Biochemist: The target is a gamma carbonic anhydrase family protein, or possibly one domain of it.

Target sequence: MRPTDTSVYLRELALRTLEGDLASLIPAGEMRGGILCGPDAAVEAGVRVVGNVAIGARSRTSTGCVLGPGAVIGEDCVLEANSHVIHSIVLDGCTVAEGERLLGVIRLPSGETI

The starting 86-residue minibinder: GRIIIDLNDPDLPDVVIDFDEPKDPNATYEFDIPRIKKGDKEYLPVLLEMRYVEDGKKKGTSRFMVFDLTNNEVLFDKEKEYELPQ

Backbone model:
Amino acid sequence: MRPTDTSVYLRELALRTLEGDLASLIPAGEMRGGILCGPDAAVEAGVRVVGNVAIGARSRTSTGCVLGPGAVIGEDCVLEANSHVIHSIVLDGCTVAEGERLLGVIRLPSGETI
Amino acid sequence: GRIIIDLNDPDLPDVVIDFDEPKDPNATYEFDIPRIKKGDKEYLPVLLEMRYVEDGKKKGTSRFMVFDLTNNEVLFDKEKEYELPQ
């Protein structure tokens, strides 16, 4: 096994999630406006969505967020205003701070990115 | 069941993942195991998908784990069971 660039891994994983192969990240999701949304996910007006995006149950996104392409947000996440999630996985229970940019990473609930 | 991931690196122990196998003899398994190098640290995210039939319903279990290979720690380990479209 060879090390892989995180952005390549995350793009592939995001595509598989949206195709239903990785339903564990967004179980019981429904498509709403081009986004695979879990129950009670809240996408505010003014959020930009590009390409494939999935948002888990009870997660909230705020005005000015930019999501995608290849953004997979887990359950119970909070994406604060103007945050960016691109080619990234935000695991369950994470907060993405106002103006924070996640590009090609996996965000852990500890606040660490890898 | 048990998955052993041979890292083929004398400085890193093998990663062993124990999991509960479904009763369905026709259960299928899928997993992705990419190594991620970031600075002086290496990580191993693991996604394990199991699909099976239980009580006449198609179901799956998905488990996502993140290992810190450099510090020999488990940073994330969460499992969800779900129903599949019939």
């Amino acid at each position: 096994m060879r090390p892989t660039d995180t952005s390549v891994y995350l793009r592939e994983l995001a595509l598989r999630t949206l195709e239903g192969d990785l339903a564990s990240l967004i179980p019981a999701g429904e498509m709403r406006g081009g986004i695979l949304c879990g129950p009670d996910a809240a996408v505010e007006a003014g959020v930009r969505v590009v390409g494939n995006v999935a948002i888990g149950a009870r997660s909230r996104t705020s005005t000015g967020c930019v999501l995608g392409p290849g953004a997979v947000i887990g359950e119970d996440c909070v994406l604060e205003a103007n945050s960016h999630v691109i080619h990234s996985i935000v695991l369950d229970g994470c907060t993405v701070a106002e103006g924070e940019r996640l590009l090609g990473v996996i965000r852990l609930p500890s606040g660490e990115t890898i | 069941g048990r998955i052993i991931i041979d890292l083929n690196d004398p400085d890193l122990p093998d990663v062993v993942i124990d999991f509960d196998e479904p009763k369905d003899p026709n259960a299928t398994y899928e997993f992705d195991i990419p190594r991620i190098k970031k600075g002086d640290k290496e990580y191993l995210p693991v996604l394990l998908e199991m699909r099976y039939v239980e009580d006449g319903k198609k179901k799956g279990t998905s488990r996502f784990m993140v290992f810190d290979l450099t510090n020999n720690e488990v940073l994330f380990d969460k499992e969800k069971e779900y129903e599949l479209p019939q």

What does the site look like?

Structural biologist: The target offers an N-terminal stretch from M1, helical residues including Y9, L13 and R16, and a hydrophobic patch around L91, L108 and I114, bordered by acidic D92 and E112. The binder meets these with strands 3 to 6. All structures and effects on binding here are computational calls from a prediction model, not measurements.

Biochemist: Each step mutates the parent, the best binder so far. First is K38→Y + L44→E. K38, on strand 3, hydrogen-bonds to target T113 and lies against I114; L44, on strand 4, grazes target M1. Does predicted affinity rise or fall?

Structural biologist: It falls sharply, and the model cannot place the binder reliably. Losing lysine's hydrogen bonds or putting a charge in place of leucine could be responsible.

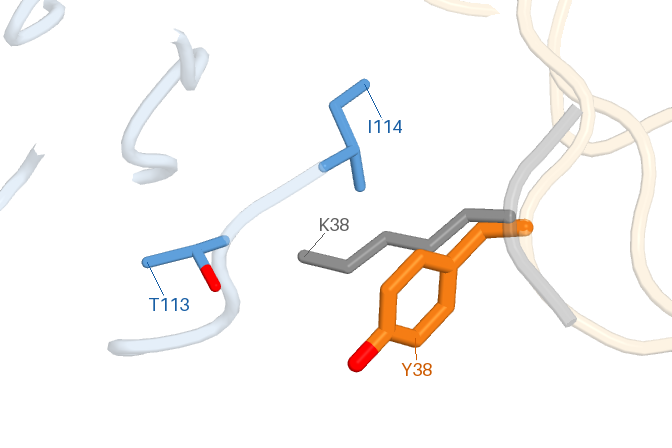
K38→Y overlaid on the parent's pose by target T113 and I114, with the old side chain gray, the new one orange and target residues blue. Only one of the repeated predictions is pictured each time, with dashes for its possible hydrogen bonds; the text follows the consensus of the predictions, so the two can differ.

Biochemist: Is K38→Q + S62→N + F76→Y deleterious? Besides K38's contacts, S62 on strand 5 touches target S24, and F76 on strand 6 covers target L91 and P109.

Structural biologist: No, it is predicted to be advantageous and becomes the parent. Q38 keeps only the I114 contact, and N62 has no consistent partner. Y76 retains the ring's packing and adds a hydrogen bond to the target's D92 backbone, a plausible source of the gain, though the mutations are not separated.

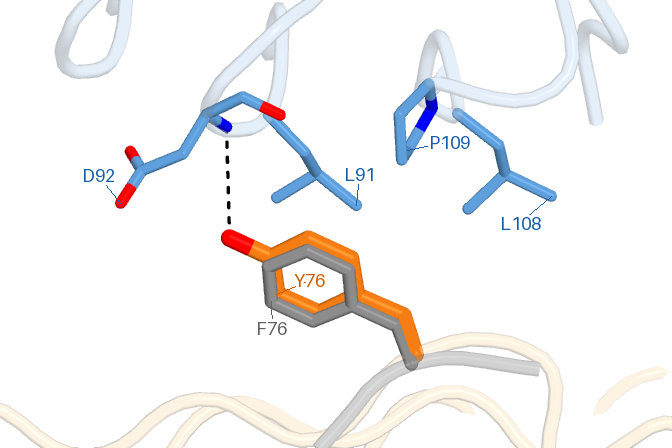
F76→Y with target L91, D92, L108 and P109.

Biochemist: Rate P34→F + I36→W + L75→F: helps, hurts or neutral? On strand 3, P34 rests on target Y9 and I36 brushes T6, I106 and I114. L75, on strand 6, meets target L108.

Structural biologist: It hurts badly in the prediction, leaving no dependable binding mode. These larger aromatic side chains may be more than the interface can accommodate.

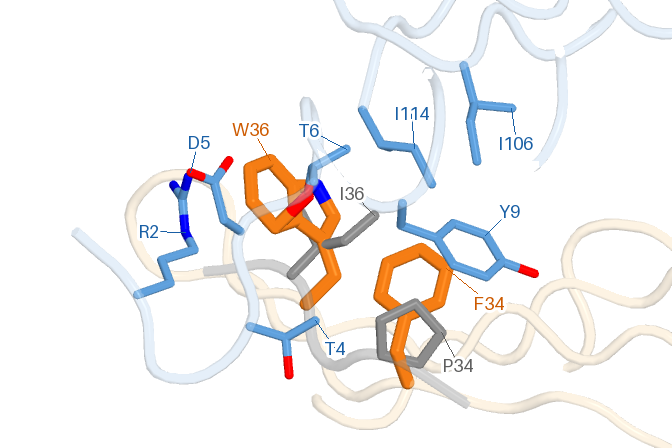
I36→W and P34→F with target residues including T6, Y9, I106 and I114.

Biochemist: Does Q38→A + N62→V gain or lose affinity? Q38 contacts target I114, while N62 has no regular partner.

Structural biologist: It loses a great deal of predicted affinity, and the placement becomes uncertain. Alanine probably cannot reach I114, and valine removes a polar group, but either could matter.

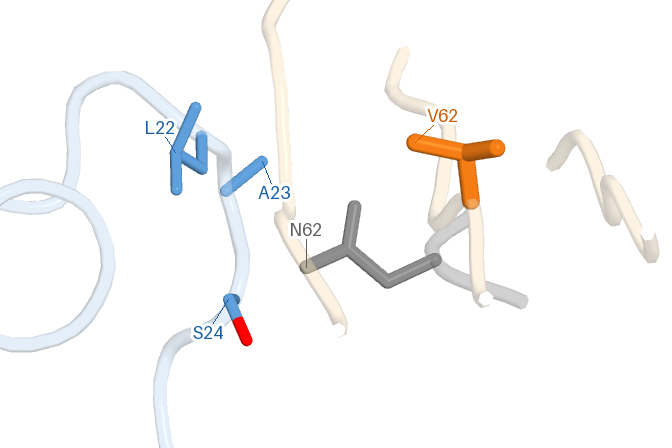
N62→V overlaid on the parent's pose, near target L22, A23 and S24.

Biochemist: Is K37→E + V46→I + E49→R deleterious? K37 on strand 3 and V46 on strand 4 make no lasting contact; E49, on strand 4, forms a salt bridge with target R16.

Structural biologist: No, it is computed as neutral, so the parent stays. E37 and I46 remain unengaged. The binder shifts, R49 pairs with target D21, and binder E30 loses its bridge to R16. The new pairing may offset the losses.

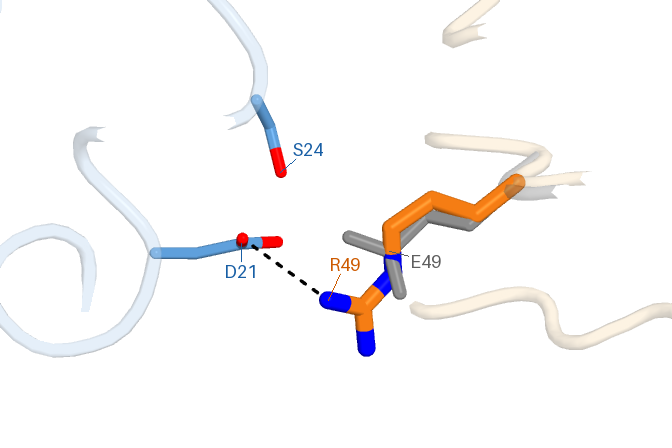
E49→R by target D21 and S24, with the old binder overlaid on the new pose.

Biochemist: Rate K37→I + R51→E. K37 is unengaged, and R51, on strand 4, just reaches target D21.

Structural biologist: Neutral in the model, and not kept. I37 skims target G104 and E51 has no regular partner. The binder shifts, its E49 trading target R16 for a hydrogen bond to S24. Neither old side chain seems essential here.

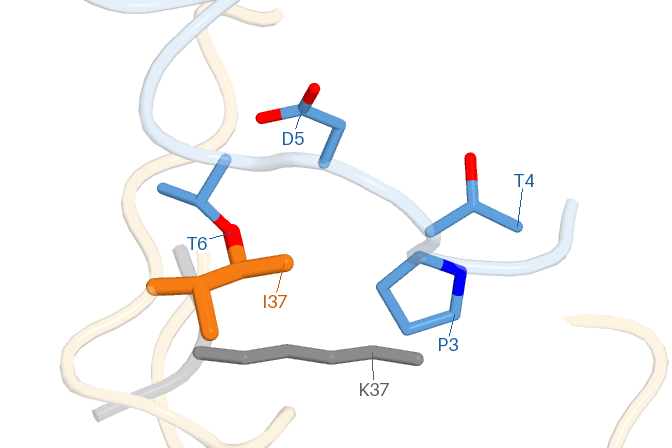
K37→I near target P3, T4, D5 and T6, with the old binder overlaid on the new pose.

Biochemist: What does F64→V + Y82→F do to affinity? F64, on strand 5, lies against target L13 and L91; Y82, on strand 6, against target S24.

Structural biologist: Predicted affinity rises, giving a new parent. V64 only brushes target L25 and L91, but F82 sits on target P27, a suitable nonpolar partner for a ring. Binder R35 also gains a backbone hydrogen bond with target T4. These contacts may outweigh the lost packing.

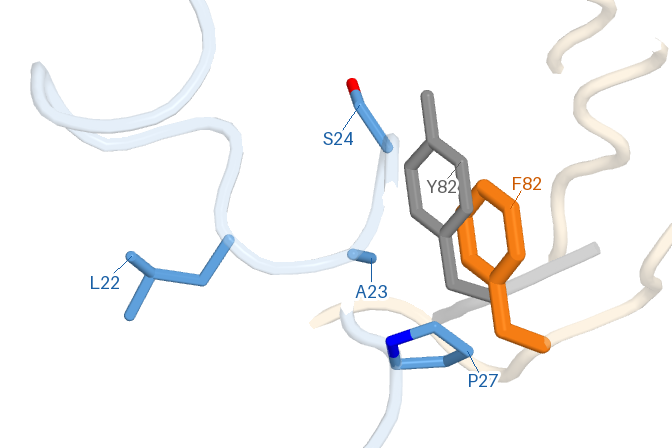
Y82→F with target L22, A23, S24 and P27.

Biochemist: Is D32→L + Y76→M deleterious? D32, on strand 3, touches target Y9 and forms a salt bridge with R16. Y76 covers target L91 and P109 and bonds to the D92 backbone.

Structural biologist: Yes, severely so in the prediction, with no trustworthy complex. Leucine cannot pair with arginine, and methionine lacks both ring and hydroxyl, so both ends of the site probably suffer.

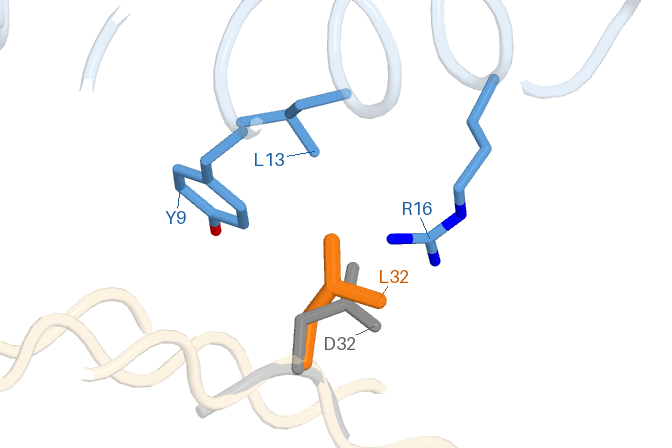
D32→L overlaid on the parent's pose, by target Y9, L13 and R16.

Biochemist: Rate D32→V + L47→D. D32 again has target Y9 and R16 as partners; L47, on strand 4, lightly touches target L13.

Structural biologist: It hurts predicted binding. V32 contacts L13 but cannot make the salt bridge, and D47 merely grazes target T17. Binder R35 loses its packing with target M1 and P3. The missing bridge and a charge near hydrophobic L13 are both plausible causes.

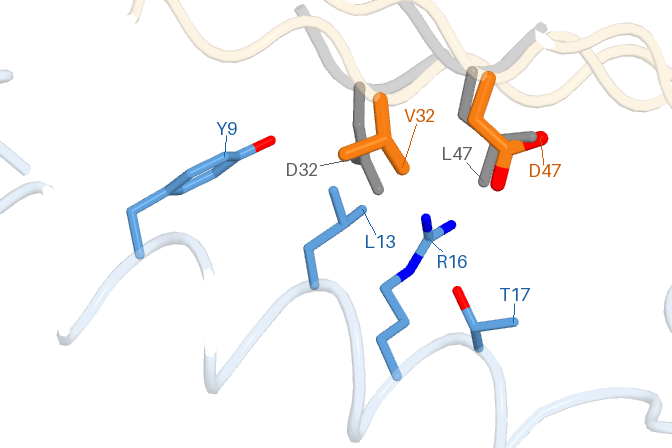
D32→V and L47→D with target Y9, L13, R16 and T17.

Biochemist: Does N62→K + L75→K gain or lose? N62 now skims target S24 and L25, and L75 rests on target L108.

Structural biologist: It loses heavily in the model, which finds no convincing placement. A charge against L108 is likely costly, though K62 may contribute.

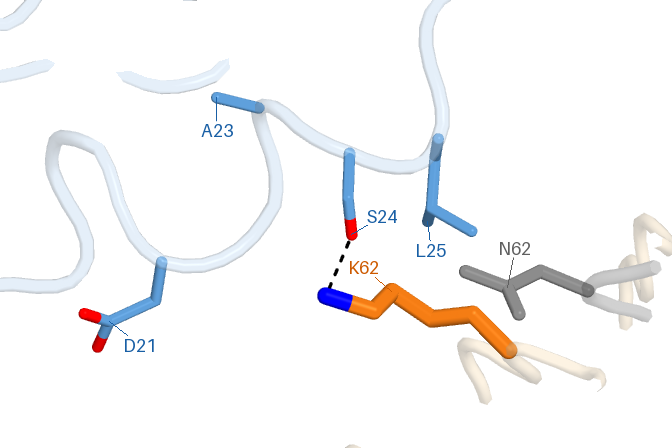
N62→K with target D21, A23, S24 and L25.

Biochemist: Is P34→E + V64→F deleterious? P34 contacts target Y9, and V64 has only glancing contact with target L25 and L91.

Structural biologist: No, the model finds it advantageous, and it becomes the parent. E34 lies against target T4 and Y9, the restored F64 sits on L91, and binder L47 settles against target L13. Replacing proline frees a backbone NH, which may suit the strand, while the ring probably fills space better. The gain belongs to the pair.

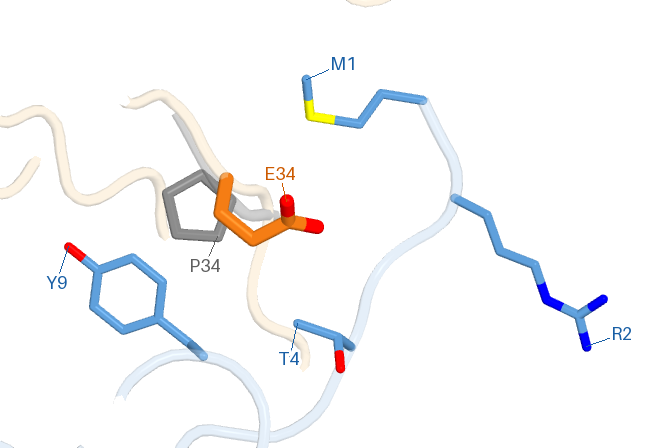
P34→E with target M1, R2, T4 and Y9.

Biochemist: Rate Q38→K + N62→L. Q38 touches target I114, and N62 now hydrogen-bonds to the target's S24 backbone.

Structural biologist: It hurts, by the prediction. K38 recovers its hydrogen bonds to target T113, and L62 contacts target L25. But the S24 bond goes, as does binder E49's bond to the target's L18 backbone. Those losses may outweigh the additions.

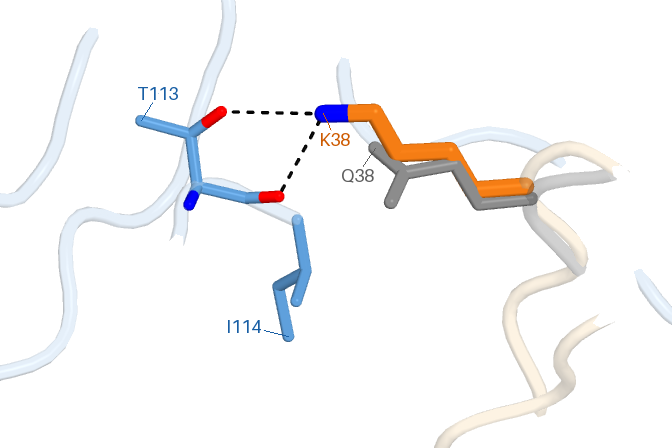
Q38→K with target T113 and I114.

Biochemist: Does L7→F + Y43→M gain or lose affinity? L7, in a loop, grazes target M1. Y43, on strand 4, hydrogen-bonds to target E112 and lies against I114.

Structural biologist: It loses predicted affinity. F7 makes no lasting contact, and M43 keeps I114 but not the E112 bond. The missing hydroxyl is a likely cause, though it is not tested alone.

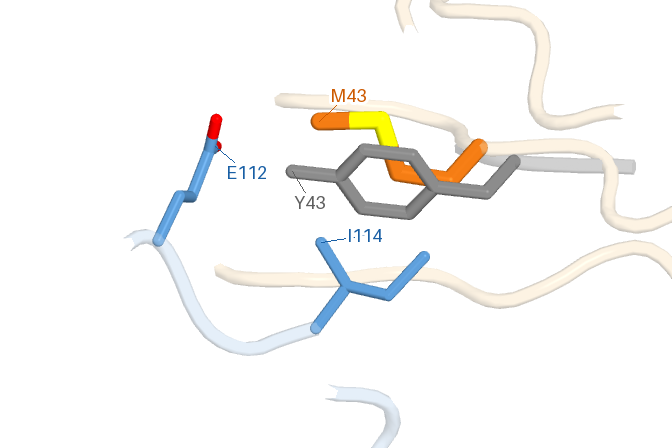
Y43→M with target E112 and I114.

Biochemist: Is R35→Q + F82→Q deleterious? R35, on strand 3, touches target M1 and P3, bonds to the M1 backbone and pairs backbone to backbone with T4. F82 sits on target P27.

Structural biologist: No, it is predicted to be neutral, and the parent stands. Q35 loses M1 but keeps P3 and the T4 bond, which needs no particular side chain. Q82 keeps P27 and bonds to the target's A28 backbone, perhaps compensating as binder K80 loses its salt bridge to target E75.

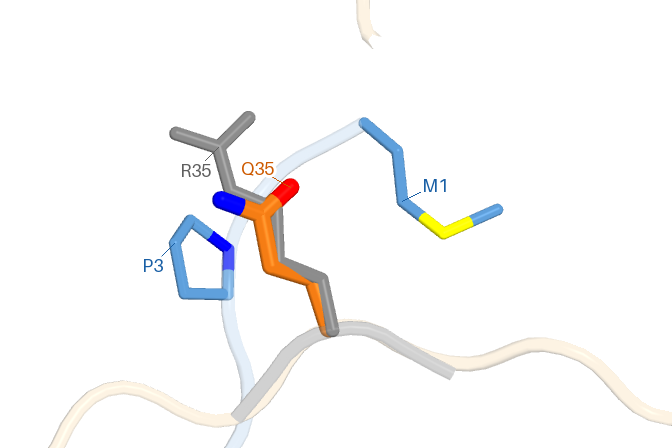
R35→Q with target M1 and P3.

Biochemist: Rate E30→K + L47→M + F64→Y. E30, on strand 3, touches target L18; L47 meets target L13 and L25; F64 covers target L91.

Structural biologist: It hurts predicted binding greatly. M47 contacts target L13 and T17, and Y64 contacts I89 and L91, but K30 sits near the positive target R16. The binder shifts, and its R35 loses target M1 and P3. Repulsion is a plausible cause, as is a hydroxyl in a hydrophobic patch.

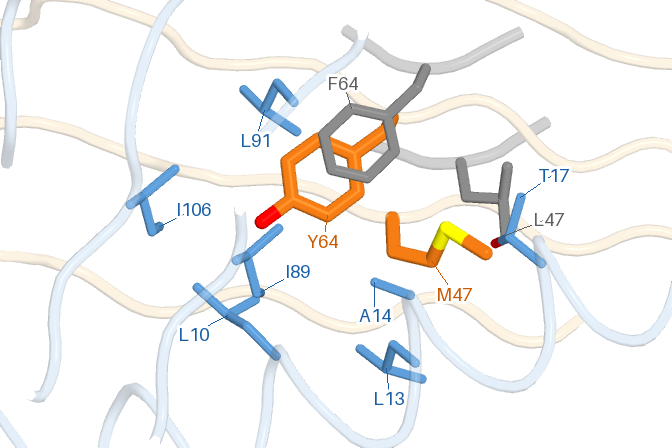
F64→Y and L47→M with target residues including L13, T17, I89 and L91.

Biochemist: Does I36→A + E42→D + V66→L gain or lose? I36 now rests on target T6 and Y9. E42, on strand 4, grazes target P3, and V66, on strand 5, meets target L108.

Structural biologist: The predicted loss is large. A36 hardly reaches T6 and Y9, D42 has no regular partner, and L66 touches both L108 and I114. The binder shifts, gaining hydrogen bonds to T6 and Y9 while its R35 loses target M1. Less bulk at 36 and more at 66 may unseat it.

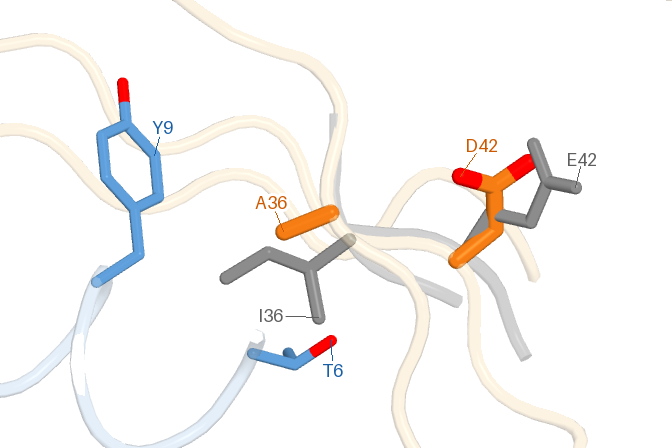
I36→A and E42→D by target T6 and Y9, with the old binder overlaid on the new pose.

Biochemist: Which design is best overall?

Structural biologist: The one carrying P34→E + K38→Q + S62→N + F76→Y + Y82→F, with F64 restored. It has a confidently modelled interface and is predicted to bind far better than the start.

Final sequence: GRIIIDLNDPDLPDVVIDFDEPKDPNATYEFDIERIKQGDKEYLPVLLEMRYVEDGKKKGTNRFMVFDLTNNEVLYDKEKEFELPQ

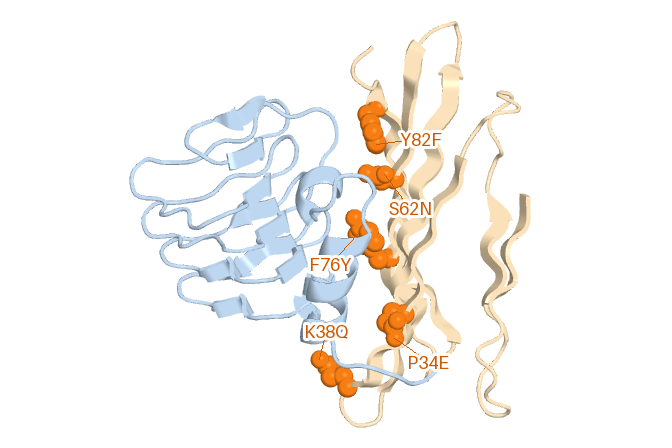
The whole final complex, with the target pale blue, the binder pale orange and side chains that differ from the start as orange spheres.

Biochemist: What does this target want from a binder?

Structural biologist: Since mutations come in groups, each preference is an inference. The predictions favor hydrophobic contacts: binder I36 on target T6 and Y9, L47 on L13, F64 on L91, and V66 and L75 on L108, although valine at 64 also features in an improved design. They favor binder tyrosines that both pack and hydrogen-bond, Y43 at target I114 and E112, and Y76 at L91, P109 and the D92 backbone.

Around these, they favor acidic binder D32 facing target R16, E34 beside Y9, Q38 reaching I114, N62 by S24, and strand 3 pairing with the T4 backbone. Binder positions 35, 37, 49, 51 and 82 appear more tolerant. The predictions argue against a positive charge at 30, losing the acid at 32, charges at 47 or 75, and large size changes at 36.